Fitting a nanobody to a methionine-rich face of thioredoxin

This site on the small redox protein thioredoxin poses a mixed chemical problem. Oily side chains, many of them flexible methionines, spread across a helix and neighbouring loops, with charged residues close by. A binder has to displace water from this surface without leaving polar groups stranded.

The target sequence is: MEIKILGVGCPKCERVEENVKKVIDDIGIHAEVEKVTDIVDMMKYGVMMTPALVVNNETKCQGRVPSIEEIKGWFQI

The starting nanobody is: EVQLVESGGGLVQAGGSLRLFCAASGFTLRGLLVAWLRQAPGKRREWVAYIDTDDRPHYADSVRDRFTISRDNAKNTVSLQMNSLKPEDTAIYFCAAETPGGDDEEPRGAVFFHWGQGTQVTVSS

Predicted structure:
Amino acid sequence: MEIKILGVGCPKCERVEENVKKVIDDIGIHAEVEKVTDIVDMMKYGVMMTPALVVNNETKCQGRVPSIEEIKGWFQI
Amino acid sequence: EVQLVESGGGLVQAGGSLRLFCAASGFTLRGLLVAWLRQAPGKRREWVAYIDTDDRPHYADSVRDRFTISRDNAKNTVSLQMNSLKPEDTAIYFCAAETPGGDDEEPRGAVFFHWGQGTQVTVSS
Repeated sequence: MEIKILGVGCPKCERVEENVKKVIDDIGIHAEVEKVTDIVDMMKYGVMMTPALVVNNETKCQGRVPSIEEIKGWFQI
Repeated sequence: EVQLVESGGGLVQAGGSLRLFCAASGFTLRGLLVAWLRQAPGKRREWVAYIDTDDRPHYADSVRDRFTISRDNAKNTVSLQMNSLKPEDTAIYFCAAETPGGDDEEPRGAVFFHWGQGTQVTVSS
């Protein structure tokens, strides 16, 4: 599972990362988590605002901090 | 209304040249990071060139020395001169601009992107 967190290190970006790590620990999955901070690299995903959460090359949300329950739903294995 | 519009695409023979334009209305491109990206059929979108907030150009390795990005603040446009075109350059080309933004919770640190609709470039062999 590939997880990318798009953002320039803002507080919302950090909360997304915290929530993602929490879900990974809670459900016990192995996931590759990458923080994408380069503006031009973010554009490759066609996002309109940060933070954004990309799971297996699919943008799941942008412009907000997703809940633990939303993230669990996107990580269902 | 905030809008980016790409133009200048078309059909050209390999080895030829095209110049793309990205025009903004409703906001100013001066001082913003503006990028050209492209997407070929069945492939992921990739960045091609961008001009940064200090007006310094940057290029992907695949287009270095063939493409030139320029900003024209008087016309509120960014252009991409494409020389020595190859069939591999065939794609829809998109213009995107980064604007620093705030929101109601986090007035700093959020990043917003404006996107154009794209312009088709087709390079025949």

All structures and outcomes here are computed predictions, and none comes from an experiment. Residues are numbered sequentially along each chain, not by an antibody scheme. Each mutant is built on and compared with the reference, the best design so far, beginning with the starting nanobody.

The first mutant changes valine 111 to arginine in the binder's CDR3 loop. The valine touches target Val8 and Ile39, and its backbone hydrogen-bonds to Thr50. The mutant is predicted to bind more weakly. No reliable pose emerges, but a long, charged side chain may suit these oily neighbours poorly.

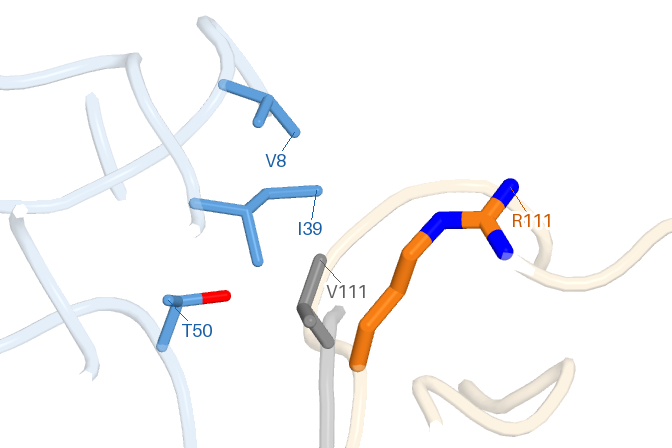
Valine 111 to arginine, with the old side chain gray, the new one orange, and target Val8, Ile39 and Thr50 blue. Each close-up shows one of several predicted models, with close polar atoms joined by dashes; only those that persist from model to model count as bonds in the text.

Next, CDR3 takes glutamate 98 to valine and proline 107 to asparagine. The glutamate lies against target Ile39, while the proline has no steady partner. The pair is predicted to boost binding greatly, and this becomes the reference. Val98 keeps the Ile39 contact, plausibly without the cost of burying a charge, and Asn107 hydrogen-bonds to target Lys12. Either or both could be responsible.

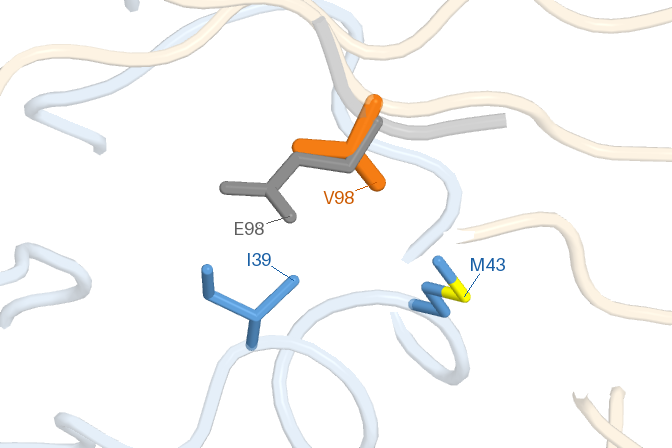
Glutamate 98 to valine, beside target Ile39 and Met43.

Alanine 96 to phenylalanine comes with asparagine 107 to aspartate, altering CDR3 contacts with target Met43 and Lys12 respectively. Predicted binding is far worse. Without a dependable pose, crowding by the ring is only a guess, and the aspartate may share the blame.

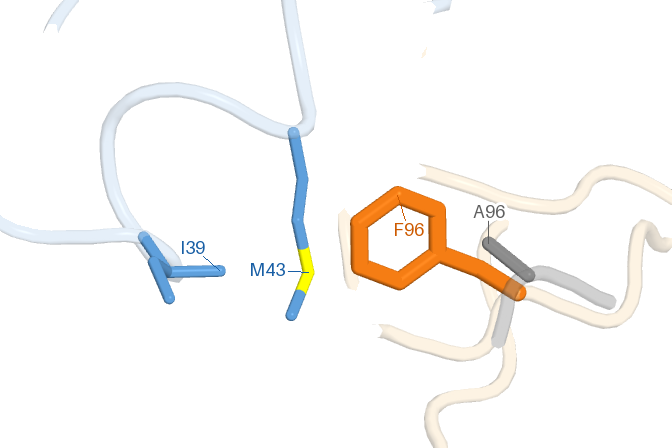
Alanine 96 to phenylalanine, near target Ile39 and Met43.

In the framework, tyrosine 50 to valine replaces a ring resting on target Val40. This is predicted to diminish binding. The valine still reaches Val40, but binder Leu33 no longer does, suggesting that the broad ring supports the surrounding packing.

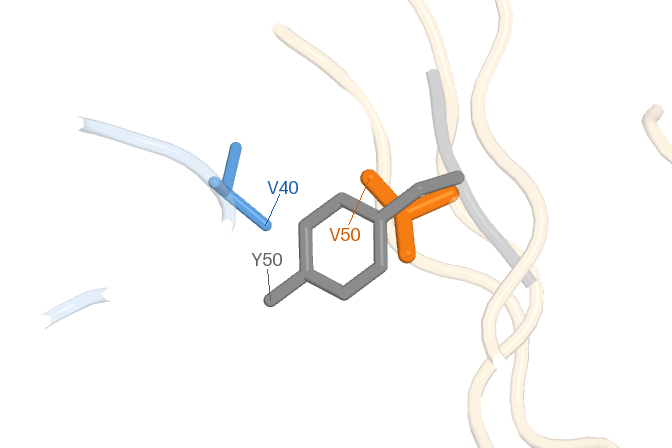
Tyrosine 50 to valine, with target Val40.

Tyrosine 50 to methionine revisits that contact, alongside glutamate 105 to alanine at a CDR3 position that grazes target Pro11. The mutant is predicted to bind much more weakly. Both new residues keep those contacts, yet binder Leu33 again loses target Val40. A flexible chain may be a poor substitute for the ring, though the alanine could also matter.

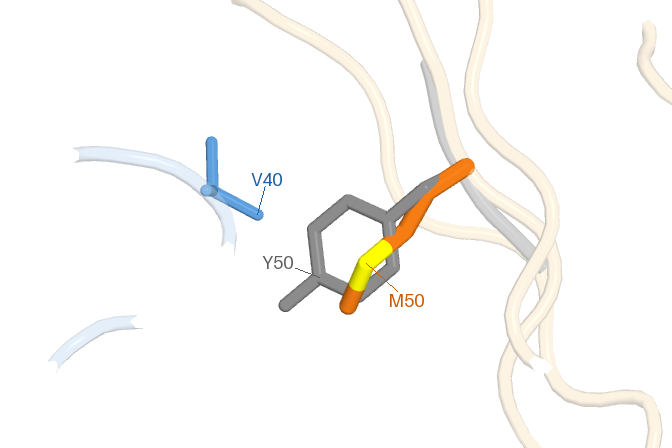
Tyrosine 50 to methionine, with target Val40.

Another mutant pairs tyrosine 50 to glutamine, over target Val40, with phenylalanine 113 to tyrosine. The CDR3 phenylalanine nestles among target Ile39, Met42, Met43, Val47 and Met48. Binding is predicted to be far worse, and no trustworthy pose results. Both substitutions bring polar groups to oily surfaces, a likely cost.

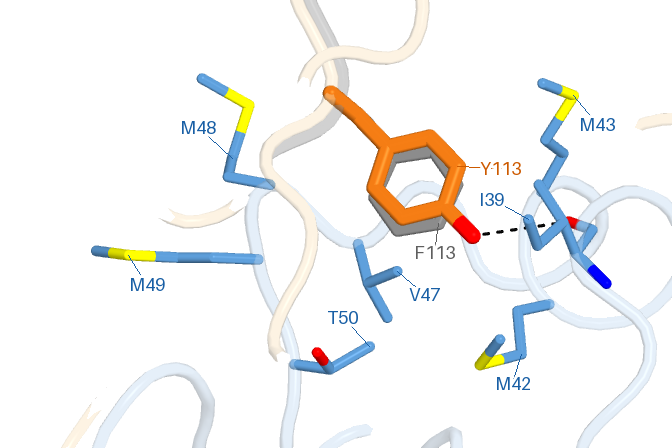
Phenylalanine 113 to tyrosine, amid target Ile39, Met42, Met43 and Val47 through Thr50.

Phenylalanine 112 to glutamine replaces a CDR3 ring lying on target Met49. The mutant is predicted to bind more tightly and becomes the reference. The glutamine only brushes Met48 and Met49, but binder Ala110 now meets target Cys10, and binder Val111 meets target Ile39. Removing the ring may let the loop settle closer.

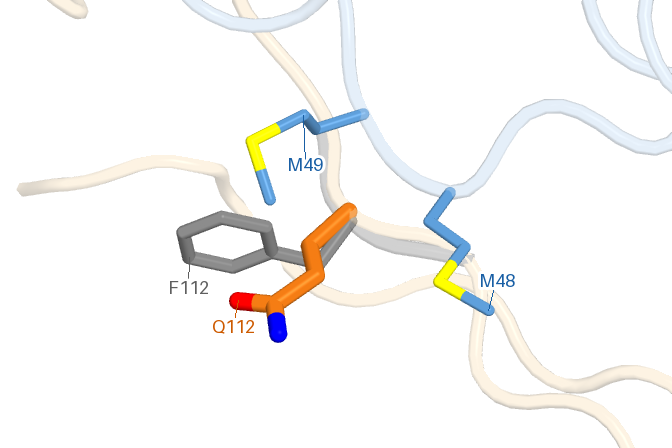
Phenylalanine 112 to glutamine, beside target Met48 and Met49.

Glutamate 105 to aspartate and glutamine 112 to threonine alter light contacts, the former with target Pro11 and the latter with Met48 and Met49. Predicted binding is about the same, so the reference stays. Both new residues remain peripheral, which probably explains the tolerance.

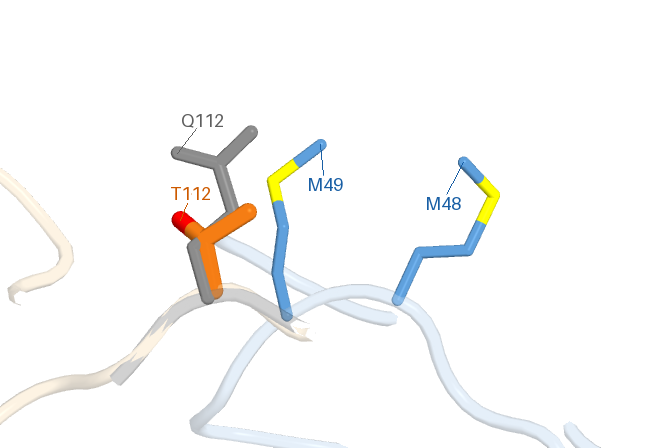
Glutamine 112 to threonine, beside target Met48 and Met49.

Alanine 110 to serine, against target Cys10, accompanies phenylalanine 113 to leucine in the hydrophobic pocket. Together they are predicted to diminish binding. Serine keeps its contact, whereas leucine loses target Met42 and Val47. An underfilled pocket is a reasonable explanation, although neither substitution is tested alone.

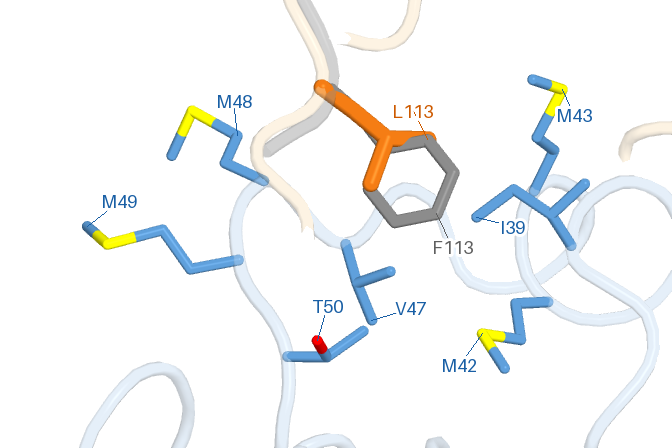
Phenylalanine 113 to leucine, amid target Ile39, Met42, Met43 and Val47 through Thr50.

Glutamate 106 to valine removes a CDR3 side chain that leans on target Lys12 and forms a salt bridge with Arg15. Predicted binding is essentially unchanged, and the reference is retained. Valine keeps the Lys12 contact without the bridge, so that charge pair may be worth little in competition with water.

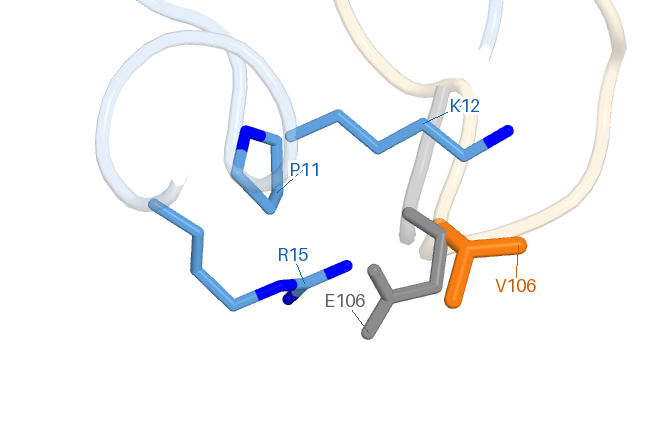
Glutamate 106 to valine, near target Pro11, Lys12 and Arg15.

Alanine 96 to valine and valine 111 to leucine enlarge two side chains, one touching target Met43, the other Ile39 and Thr50. This mutant is predicted to bind better and takes over as the reference. Val96 stays on Met43, while Leu111 holds Ile39 and keeps the backbone hydrogen bonds to Thr50. A little extra hydrocarbon at either position may improve the fit.

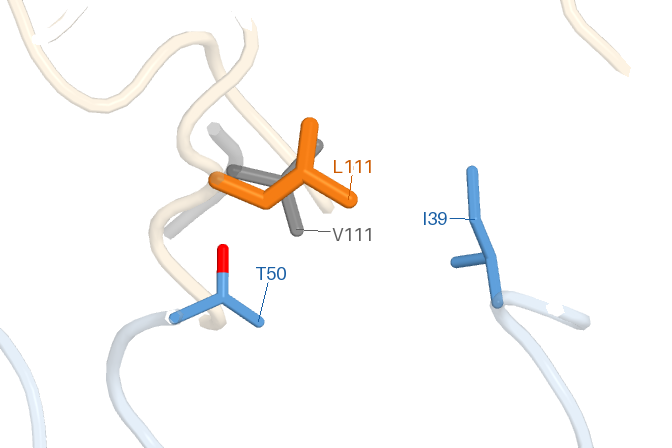
Valine 111 to leucine, with target Ile39 and Thr50.

Arginine 108 to tyrosine, where CDR3 skims target Gly9, Cys10 and Pro11, is combined with phenylalanine 113 to alanine in the pocket. The prediction is much weaker binding. The tyrosine makes only glancing contact, and the alanine retains just target Met48, backbone hydrogen bond included. The emptied pocket is the likelier cause.

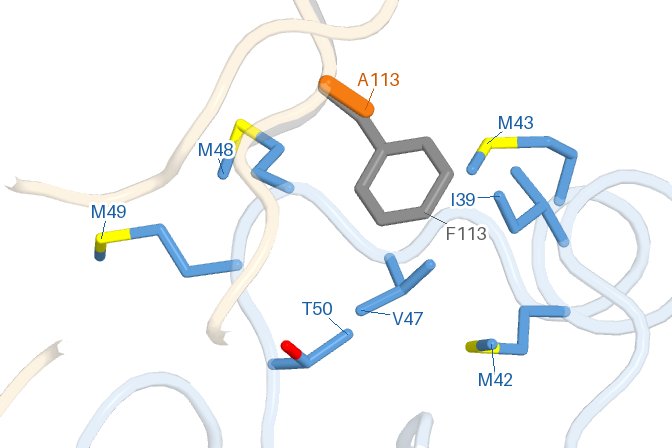
Phenylalanine 113 to alanine, amid target Ile39, Met42, Met43 and Val47 through Thr50.

Phenylalanine 113 to tyrosine now appears alone, adding a hydroxyl to the ring in the pocket. It is predicted to bind worse. Tyrosine gains a hydrogen bond to the backbone of target Ile39 but loses Met42 and Thr50. The bond apparently fails to repay the disturbed packing and the cost of taking a hydroxyl out of water.

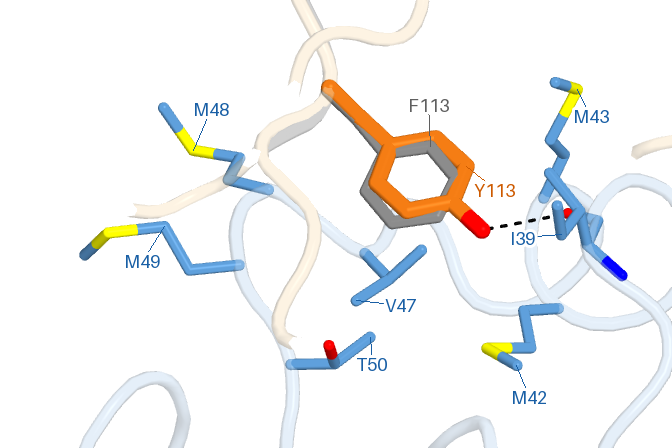
Phenylalanine 113 to tyrosine, with target Ile39, Met42, Met43 and Val47 through Thr50.

Glycine 109 to phenylalanine joins leucine 111 to glutamate in CDR3. The glycine lightly touches target Val8, Gly9 and Cys10, and the leucine sits against Ile39. The pair is predicted to diminish binding. Yet Phe109 rests on target Cys10, and Glu111 adds contact with Val8 and another hydrogen bond to Thr50. These contacts do not explain the loss, though burying a charge might.

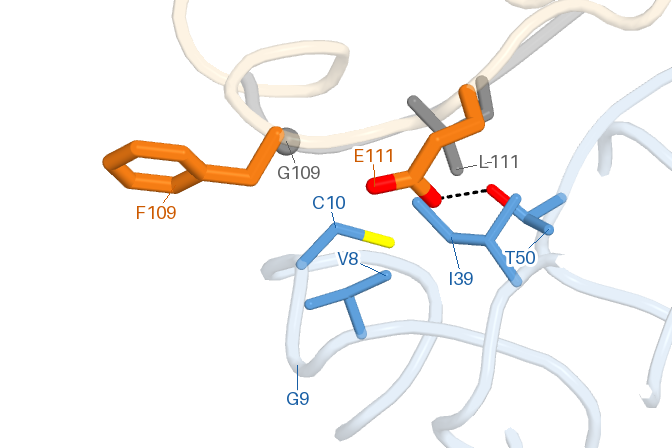
Leucine 111 to glutamate and glycine 109 to phenylalanine, with target Val8, Gly9, Cys10, Ile39 and Thr50.

Phenylalanine 113 to valine swaps the ring spanning the target's helix and loop for a short, branched group. The mutant is predicted to bind far more weakly. Valine keeps target Val47 and Met48 but loses Ile39, Met42, Met43 and Thr50, presumably because it cannot reach across the pocket.

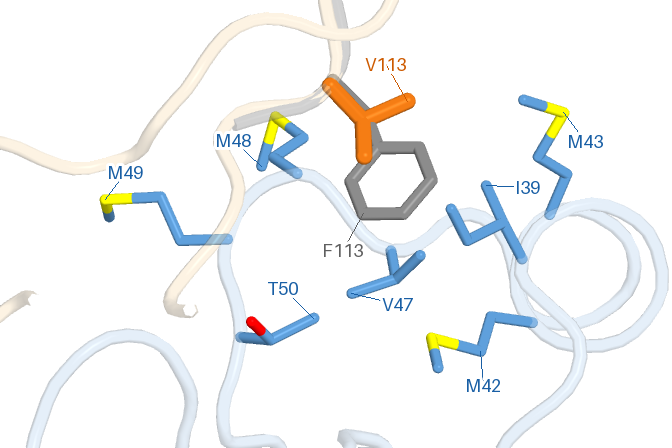
Phenylalanine 113 to valine, amid target Ile39, Met42, Met43 and Val47 through Thr50.

In CDR1, leucine 33 to asparagine changes a residue in faint contact with target Ile39, Val40 and Met43. Predicted binding falls sharply. Asparagine grazes only Ile39, binder Val98 loses that same residue, and binder Phe113 loses target Thr50. The leucine may brace its neighbours in a way a polar amide cannot.

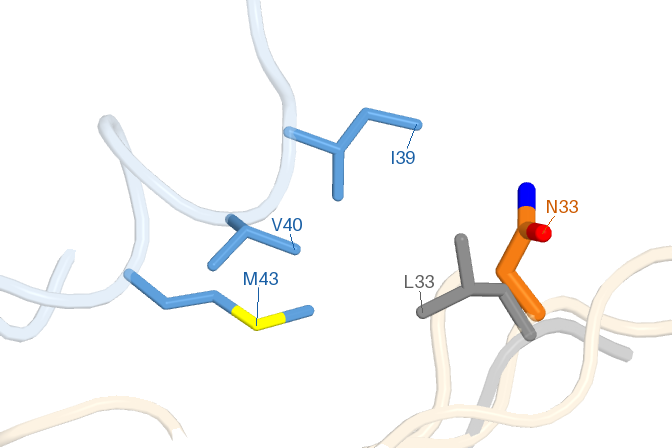
Leucine 33 to asparagine, near target Ile39, Val40 and Met43.

Arginine 108 to histidine, at the light contact with target Gly9 through Pro11, comes with phenylalanine 113 to lysine in the pocket. This mutant is predicted to bind far worse. Its pose is uncertain, but a charged amine would probably be costly among the pocket's methionines.

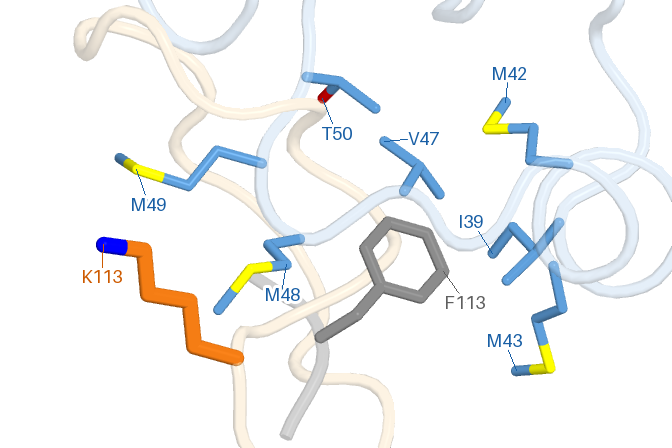
Phenylalanine 113 to lysine, laid onto the reference's pose, with target Ile39, Met42, Met43 and Val47 through Thr50.

The best design overall carries Val96, Val98, Asn107, Leu111 and Gln112. It is predicted to bind far more tightly than the start, with a confidently modelled interface.

Its sequence is: EVQLVESGGGLVQAGGSLRLFCAASGFTLRGLLVAWLRQAPGKRREWVAYIDTDDRPHYADSVRDRFTISRDNAKNTVSLQMNSLKPEDTAIYFCVAVTPGGDDEENRGALQFHWGQGTQVTVSS

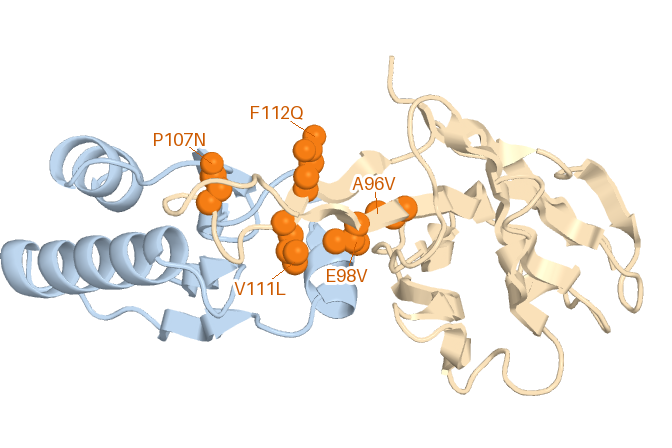
The final complex, with thioredoxin pale blue, the nanobody pale orange and side chains that differ from the start as orange spheres.

The predictions favor a binder that covers target Ile39, Val40 and Met43 with well-fitted, largely nonpolar side chains. Binder Phe113 is central, and every mutant replacing it fares worse. Around it, the preferred set is valine at 96 and 98, leucine at 33 and 111, and tyrosine at 50, with framework Trp47 and Trp115 completing the cover. Backbone hydrogen bonds tie binder positions 111 and 113 to target Thr50 and Met48.

At the rim, the predictions allow more variety: binder Asn107 reaches target Lys12, position 112 does well with a modest polar residue, and 106 needs no charge. They argue against charge at 111, a smaller or more polar residue at 113, a polar one at 33 and, less certainly, a large ring at 96. On this surface, an extra hydrogen bond is not expected to make up for lost hydrophobic fit.